Substitutions in a nanobody against a SLOG family protein

The target is a SLOG family protein from Neglectibacter timonensis.

Target sequence: MGSKESCCFTGHRILPAGELPALRAALRREISNLAEAGVGRFLAGGARGFDMLAAQEVLWLREERYALELVLVLPCPEQADRWNAREKQAYREMVQEADEVIYVSEVYTPDCMFRRNRKLVEESGSCICYLNRERGGTAYTVKYAEKLGLSIVNLAVPRPNSADQEKTLFI

Starting nanobody, numbered sequentially along the chain: EVQLVESGGGLVQAGGSLGLSCSASGLISSIVNTGWYRQAPGKQREFVARIYKKGRTKYADTVKGRFTISRDNAKNTVYLQMNSLKPEDTAVYYCSSRDLYGREYWGQGTLVTVSS

The two are predicted to dock like this:
Amino acid sequence: MGSKESCCFTGHRILPAGELPALRAALRREISNLAEAGVGRFLAGGARGFDMLAAQEVLWLREERYALELVLVLPCPEQADRWNAREKQAYREMVQEADEVIYVSEVYTPDCMFRRNRKLVEESGSCICYLNRERGGTAYTVKYAEKLGLSIVNLAVPRPNSADQEKTLFI
Amino acid sequence: EVQLVESGGGLVQAGGSLGLSCSASGLISSIVNTGWYRQAPGKQREFVARIYKKGRTKYADTVKGRFTISRDNAKNTVYLQMNSLKPEDTAVYYCSSRDLYGREYWGQGTLVTVSS
Repeated sequence: MGSKESCCFTGHRILPAGELPALRAALRREISNLAEAGVGRFLAGGARGFDMLAAQEVLWLREERYALELVLVLPCPEQADRWNAREKQAYREMVQEADEVIYVSEVYTPDCMFRRNRKLVEESGSCICYLNRERGGTAYTVKYAEKLGLSIVNLAVPRPNSADQEKTLFI
Repeated sequence: EVQLVESGGGLVQAGGSLGLSCSASGLISSIVNTGWYRQAPGKQREFVARIYKKGRTKYADTVKGRFTISRDNAKNTVYLQMNSLKPEDTAVYYCSSRDLYGREYWGQGTLVTVSS
């Protein structure tokens, strides 16, 4: 099993904009709960969306309340090469602020994202996720965490398949 | 391809001090952190202290304020200065490093005995 002092993150790359403040608060609450239970090492995959949001909350808590470590487990050095300029800047800042950065692969390979997701789970005893779809990389990663017996907290509100599209019902 | 050798272990009276060294050799340029772990007889190995490539350090709560981890890059050596030692600090102390690709390297350990 992975380390009981470590928690990984996995979640979707696109998050509902109207839910971001509540999601940040939920992340801050759950990371704090884990920190008080002795979990001090947090692993994020460096992707856009939930990964970035979670990493930001770990860094905020590290500076304000707890002796936390942020570990970035990245698929390869080229992960952000095709991102827009604002996304690249946020990524560089996250890499600069992290306590540790490791790469699953020295170069891009077709499976490096998959291997990164597995390594996050394999090094952790708990997982905080944002999962509201039945398929995809996040769903696979959460199933793998369940298989390995990690404690899992899902911050997504259960919804029909088009959760991001649910906002049309409120316009 | 990274070798770690601990030294500095020994017998010390409670309240005393002892310094441990971890010398690294081989392909050490890719090391992203080095740390100390300890294992008392019949107990699980536990984290003691860690120093990251960027210089940030972390300590177990049981040793904060008493132990200091540091690094001398010219000698490729990481140190653990242990002050105000207690009998419960008695253990085999292991040096461990992790590289850029997540591989872990371990030394053989050095015994520290703290007598009452």

All structures and binding effects here come from computation, not measurement.

Trial 1 makes Y101→F in the nanobody's CDR3. Set against the starting design, the variant is predicted to bind more weakly. Y101 rests against target Y103 and E106, whereas the phenylalanine variant cannot be placed reliably on the target. The two side chains differ only by a hydroxyl, which suggests that a polar tip is useful beside target E106. The starting sequence remains the working design.

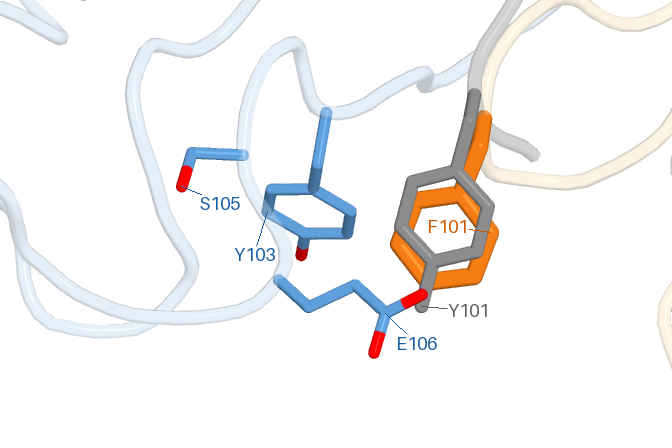
Y101→F beside target Y103, S105 and E106, with the old side chain in gray, the new one in orange and target residues in blue. Only one of the repeated predictions is pictured each time, with dashes for its possible hydrogen bonds; only those that persist from model to model count as bonds in the text.

Trial 2 changes the neighboring CDR3 position. What L100→T produces is weaker predicted binding. L100 forms a backbone-to-backbone hydrogen bond with Y103, on a target strand, and also packs against it. With threonine, no dependable binding arrangement emerges. Threonine offers the same backbone groups, so the likelier problem is its smaller, more polar side chain. Leucine is kept.

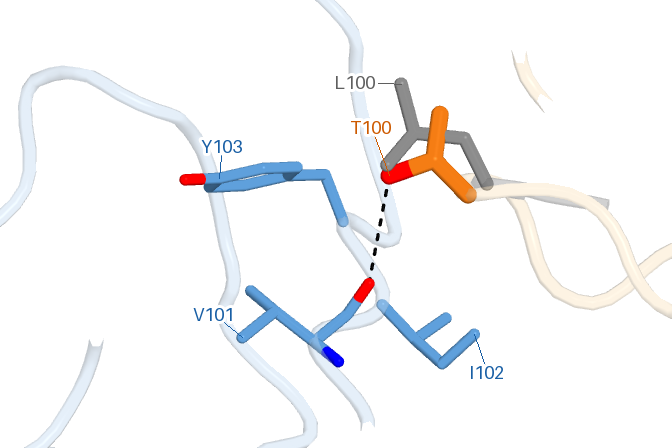
L100→T with target V101, I102 and Y103.

Trial 3 is R56→S in CDR2: a better binder, by prediction. R56 forms a salt bridge with target D99 but also lies against target R62, bringing two positive charges together. Serine gives up both contacts and only grazes D99. Relief from that repulsion may be worth more than the salt bridge. R56→S enters the working design.

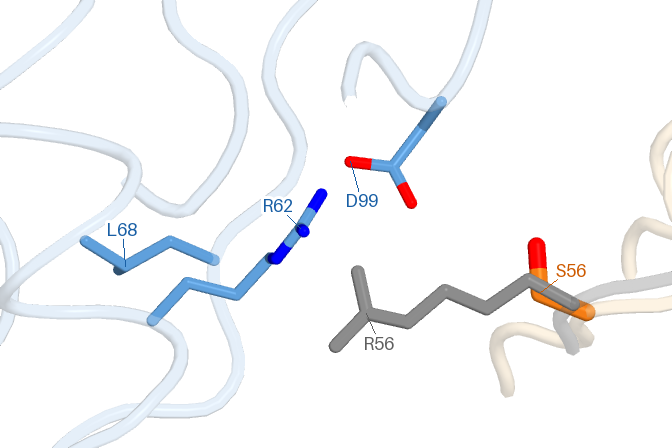
R56→S with target R62, L68 and D99.

In trial 4, when L100→I is introduced into CDR3, modelled binding improves. Isoleucine keeps both the backbone hydrogen bond and the packing with target Y103, while elsewhere nanobody R50 gains a salt bridge to target E5. Isoleucine branches close to the backbone and favors extended conformations, which may suit pairing with a strand. Threonine branches there too, so hydrophobic bulk presumably matters as well. I100 is carried forward.

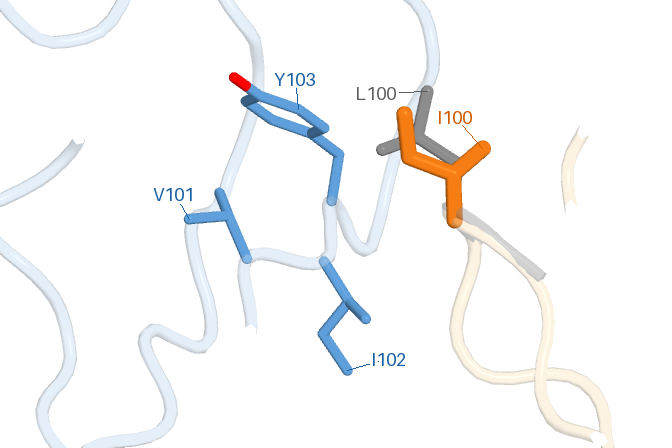
L100→I with target V101, I102 and Y103.

Trial 5 makes R50→Y in CDR2. The variant's computed interaction loses a great deal of strength against the working design. R50 forms salt bridges with target E5 and E69, although it sits near target R41. Neutral tyrosine cannot replace those bridges, and the variant has no clear position on the target. Here the paired charges appear to outweigh the nearby like charge, and R50 stays.

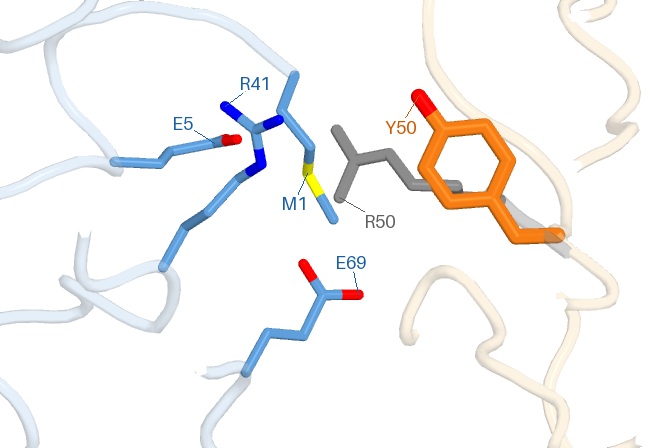
R50→Y with target M1, E5, R41 and E69.

For trial 6, R98→K in CDR3, the predicted binding outlook is strongly negative. R98 bridges to target E100 and E123 while lying close to target R41 and K119. Lysine keeps the charge, yet the modelled complex becomes uncertain. Arginine's longer reach and broad guanidinium group may be needed to engage both glutamates at once. The substitution is dropped.

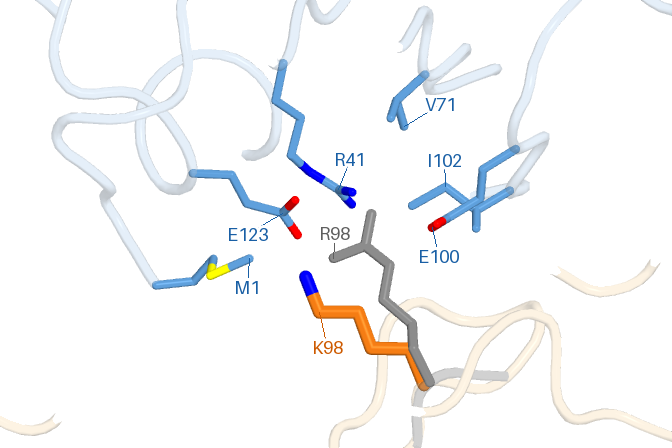
R98→K laid onto the earlier design's pose, with target R41, V71, E100, I102 and E123.

Trial 7 combines I100→L and E104→I in CDR3. Compared with the working design, this variant is predicted to bind far more weakly. I100 pairs with and leans on target Y103, while nanobody E104 has no lasting target contact. The variant yields no trustworthy arrangement to inspect. Restoring leucine undoes an earlier gain, but the contribution of E104→I is not isolated. Neither is kept.

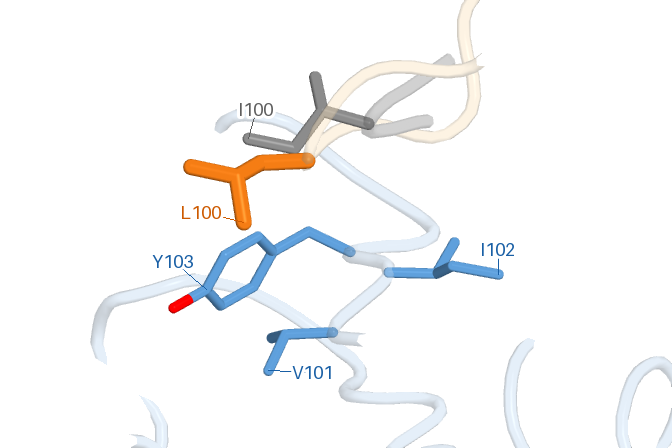
I100→L with target V101, I102 and Y103.

In trial 8, what S56→K produces in CDR2 is much weaker predicted binding. Serine only brushes target D99, whereas lysine forms a salt bridge with it, so the contacts alone do not explain the loss. Taken with the earlier gain on removing arginine, the result suggests that a long, positive side chain is poorly suited here even when it finds an acidic partner. S56 is retained.

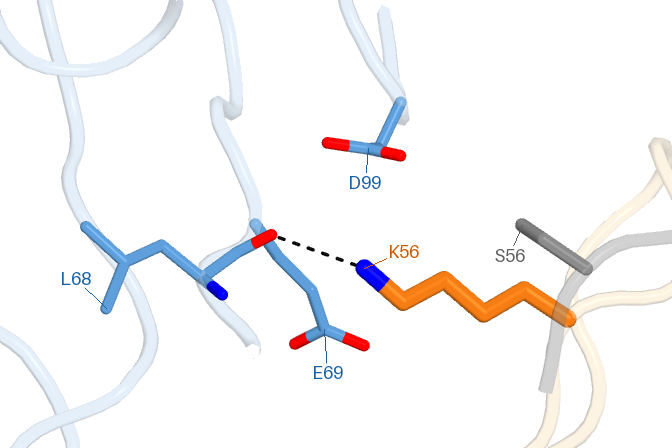
S56→K with target L68, E69 and D99.

Trial 9 is N33→V in CDR1: a better binder in the model. Asparagine hydrogen-bonds to target E100, and valine packs against that residue instead. Nanobody Y52 also loses its hydrogen bond to target R41. Glutamate has a nonpolar stem, and covering it with valine may cost less than stripping water from a polar amide, which could explain a gain despite the lost bonds. V33 joins the working design.

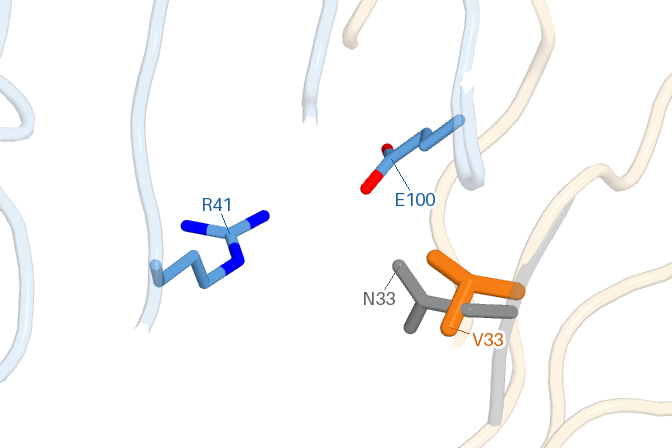
N33→V with target R41 and E100.

In trial 10, when Y101→K is introduced into CDR3, predicted binding is greatly weakened. Tyrosine lies against target Y103 and E106. Lysine might in principle pair with that glutamate, but the variant finds no convincing placement. Since phenylalanine also fares worse, the site seems to prefer the ring and hydroxyl together. Y101 stays.

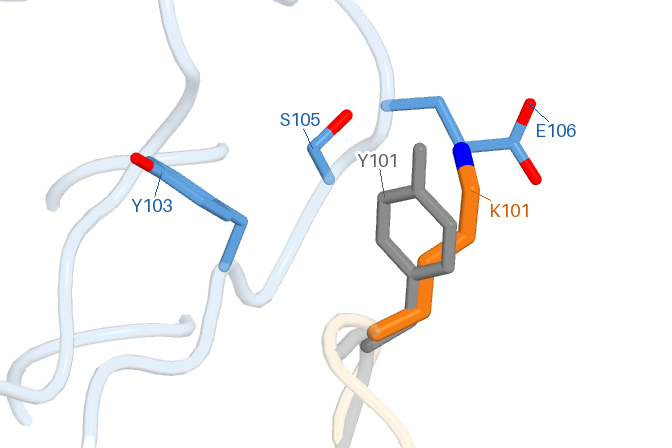
Y101→K laid onto the earlier design's pose, with target Y103, S105 and E106.

Trial 11 pairs S56→N with K58→P in CDR2. The variant's modelled interaction gains strength over the working design. Where serine scarcely reaches target D99, asparagine packs against it and hydrogen-bonds both to it and to the backbone of target L68. Proline lies against target E69, as K58 does by this stage, and nanobody framework residue F47 gains contact with target E5.

Asparagine plausibly supplies polar contacts without adding positive charge, and proline may stiffen the local backbone. Because they arrive together, neither can be credited alone. Both are carried forward.

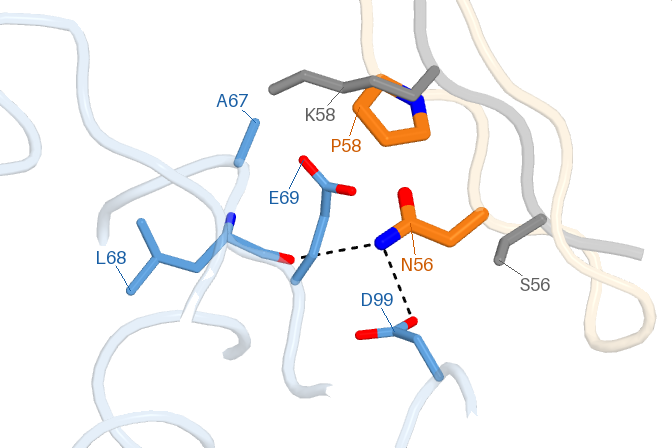
S56→N and K58→P with target A67, L68, E69 and D99.

For trial 12, Y52→H in CDR2 with G102→R in CDR3, the computed binding outlook is strongly negative. Y52 hydrogen-bonds to target E69 and nestles against E69, D99 and E100, while G102 lightly contacts target I102 and K119. The variant's position on the target is unresolved. Histidine may be too short to replace tyrosine, or arginine may crowd the surface and repel target K119. The trial cannot separate these possibilities, and both substitutions are dropped.

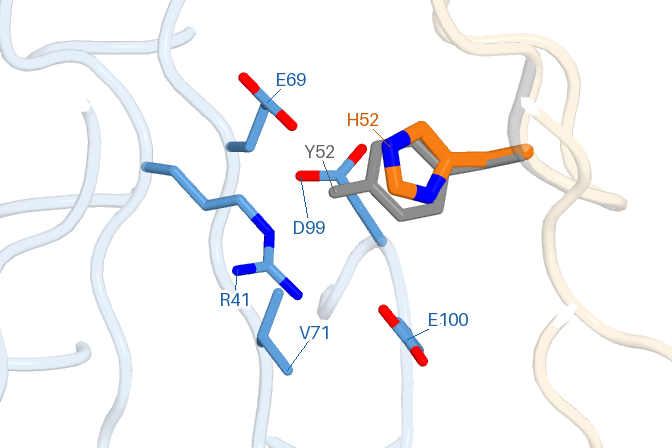
Y52→H laid onto the earlier design's pose, with target R41, E69, V71, D99 and E100.

Trial 13 combines V33→A in CDR1 with N56→R in CDR2. Next to the working design, the variant is expected to bind more weakly. Alanine hardly reaches target E100, where valine packs. Arginine keeps the hydrogen bond to the target L68 backbone and forms a salt bridge with target D99, but again lies against target R62. Lost packing, renewed repulsion or both could be responsible. The working design is unchanged.

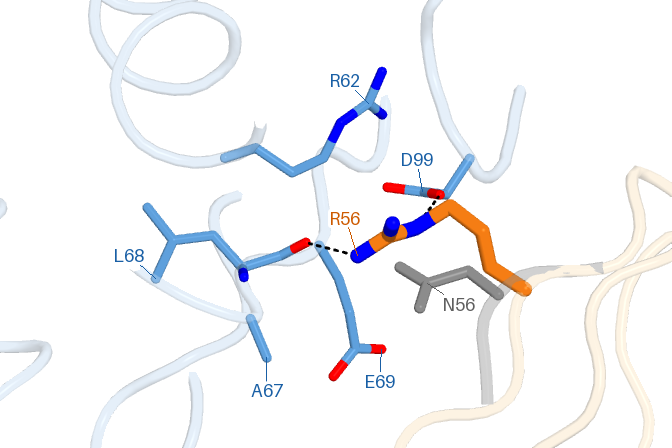
N56→R with target R62, A67, L68, E69 and D99.

In trial 14, what Y52→L produces in CDR2 is far weaker computed binding. Leucine cannot make tyrosine's hydrogen bond to target E69, and it has no flat ring to lay against target E69, D99 and E100. No reliable complex is obtained. Hydrophobic bulk alone seems insufficient for this acidic patch, and Y52 is kept.

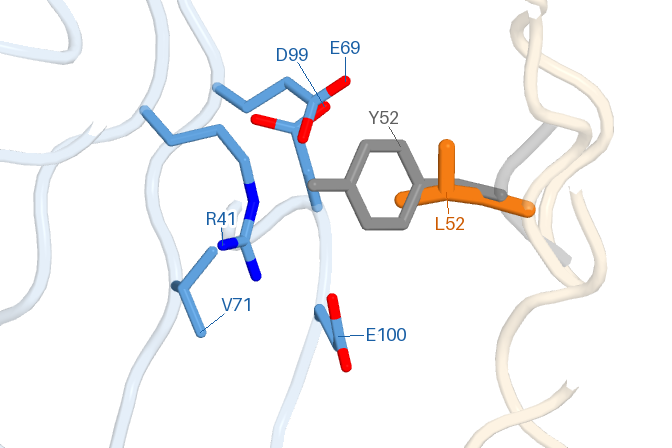
Y52→L with target R41, E69, V71, D99 and E100.

Trial 15 is I100→S in CDR3: a much worse binder, by prediction. In the current working design, the steady contact of I100 is its backbone hydrogen bond with target Y103, and serine preserves it. Elsewhere, nanobody F47 loses its contact with target E5. A small, polar residue may leave the loop looser and shift how the nanobody sits, although the local contacts do not show this. I100 stays.

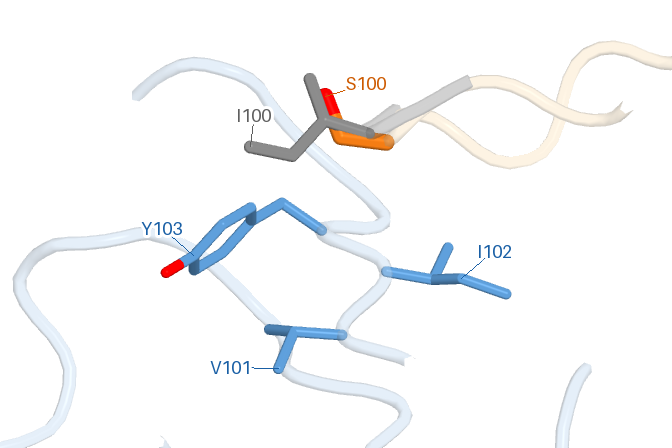
I100→S with target V101, I102 and Y103.

In trial 16, when R98→L is introduced into CDR3, modelled binding is sharply weakened. Leucine removes a positive charge from near target R41 and K119, but it cannot form the salt bridges to target E100 and E123, and the variant has no well-defined fit. As with lysine, the loss points to a specific need for arginine, which is retained.

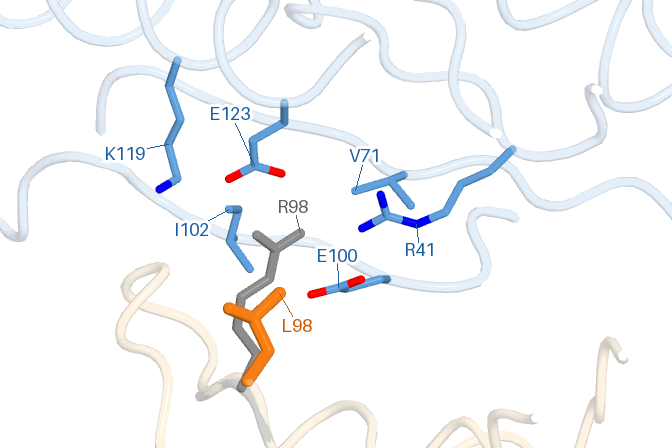
R98→L laid onto the earlier design's pose, with target R41, E100, K119 and E123.

Trial 17 makes I100→H in CDR3. The variant's predicted interaction loses strength against the working design. Both residues form the backbone hydrogen bond with target Y103, so the contacts leave the difference unexplained. Histidine is more polar and lacks isoleucine's branch near the backbone, which fits the preference suggested by the other variants here. It is not adopted.

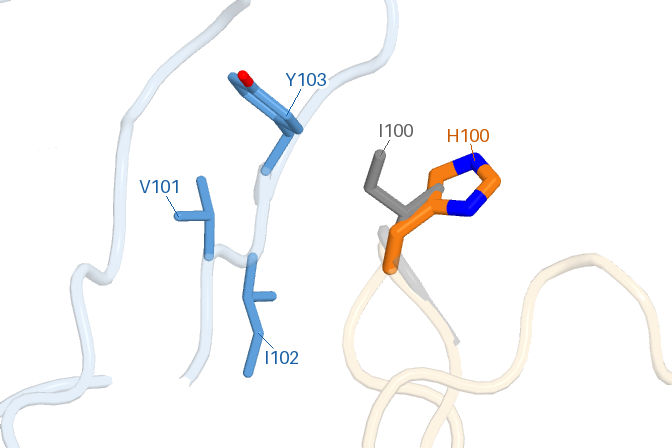
I100→H with target V101, I102 and Y103.

For trial 18, Y52→R in CDR2 with R103→H in CDR3, the predicted binding outlook is strongly negative. Y52 sits among target E69, D99 and E100, whereas nanobody R103 makes no consistent target contact. Arginine would complement those acidic residues in charge, yet the variant cannot be positioned with any certainty. Losing the tyrosine is a plausible cause, given trial 14, but an effect of R103→H cannot be excluded. Neither is kept.

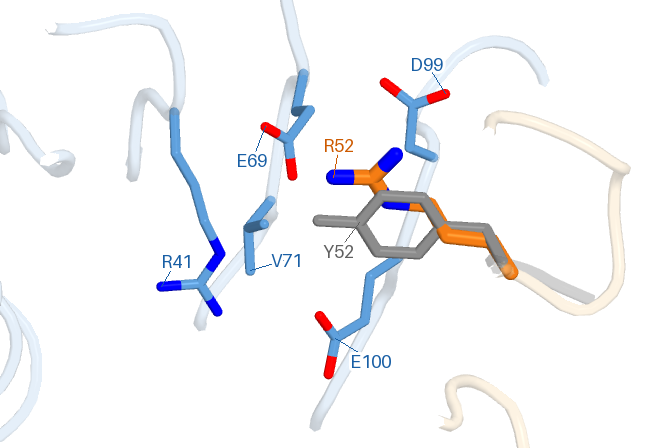
Y52→R laid onto the earlier design's pose, with target R41, E69, V71, D99 and E100.

The best design overall is the one from trial 11, which differs from the start by N33→V, R56→N, K58→P and L100→I. It is predicted to bind far better than the starting nanobody, and its interface is modelled with confidence.

Final sequence: EVQLVESGGGLVQAGGSLGLSCSASGLISSIVVTGWYRQAPGKQREFVARIYKKGNTPYADTVKGRFTISRDNAKNTVYLQMNSLKPEDTAVYYCSSRDIYGREYWGQGTLVTVSS

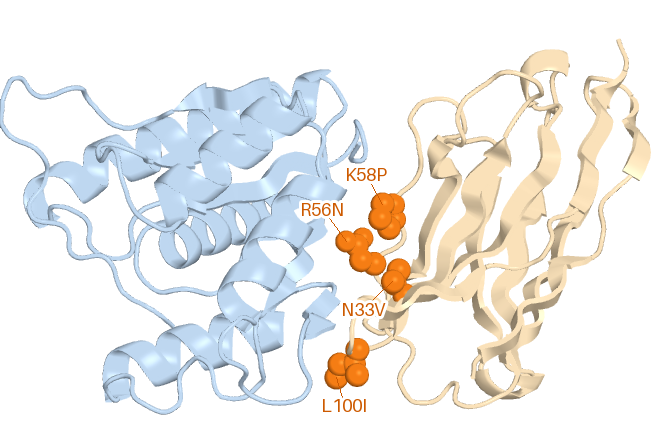
The whole final complex, with the target in pale blue, the nanobody in pale orange and the side chains that differ from the start as orange spheres.

The predictions favor a binder that meets this target's acidic residues with particular side chain shapes as well as charges. Nanobody R50 pairs with target E5 and E69, and R98 with target E100 and E123, where even lysine falls well short. Tyrosine is favored at binder position 52, against target E69, D99 and E100, and at position 101, against target Y103 and E106. Nanobody V32 also contacts target E100, and K54 hydrogen-bonds to the backbone of target V95, Q96 and A98, though neither position is varied in these trials.

Around those anchors, the predictions favor branched hydrophobic residues: valine at binder position 33, against target E100, and isoleucine at 100, where the backbone pairs with target Y103. Position 56 does best with a short, neutral, polar side chain near target D99, with asparagine supported in combination with proline at 58. The predictions argue against a long, positive side chain at 56, polar side chains at 100, and giving up the arginines at 50 and 98 or the tyrosines at 52 and 101.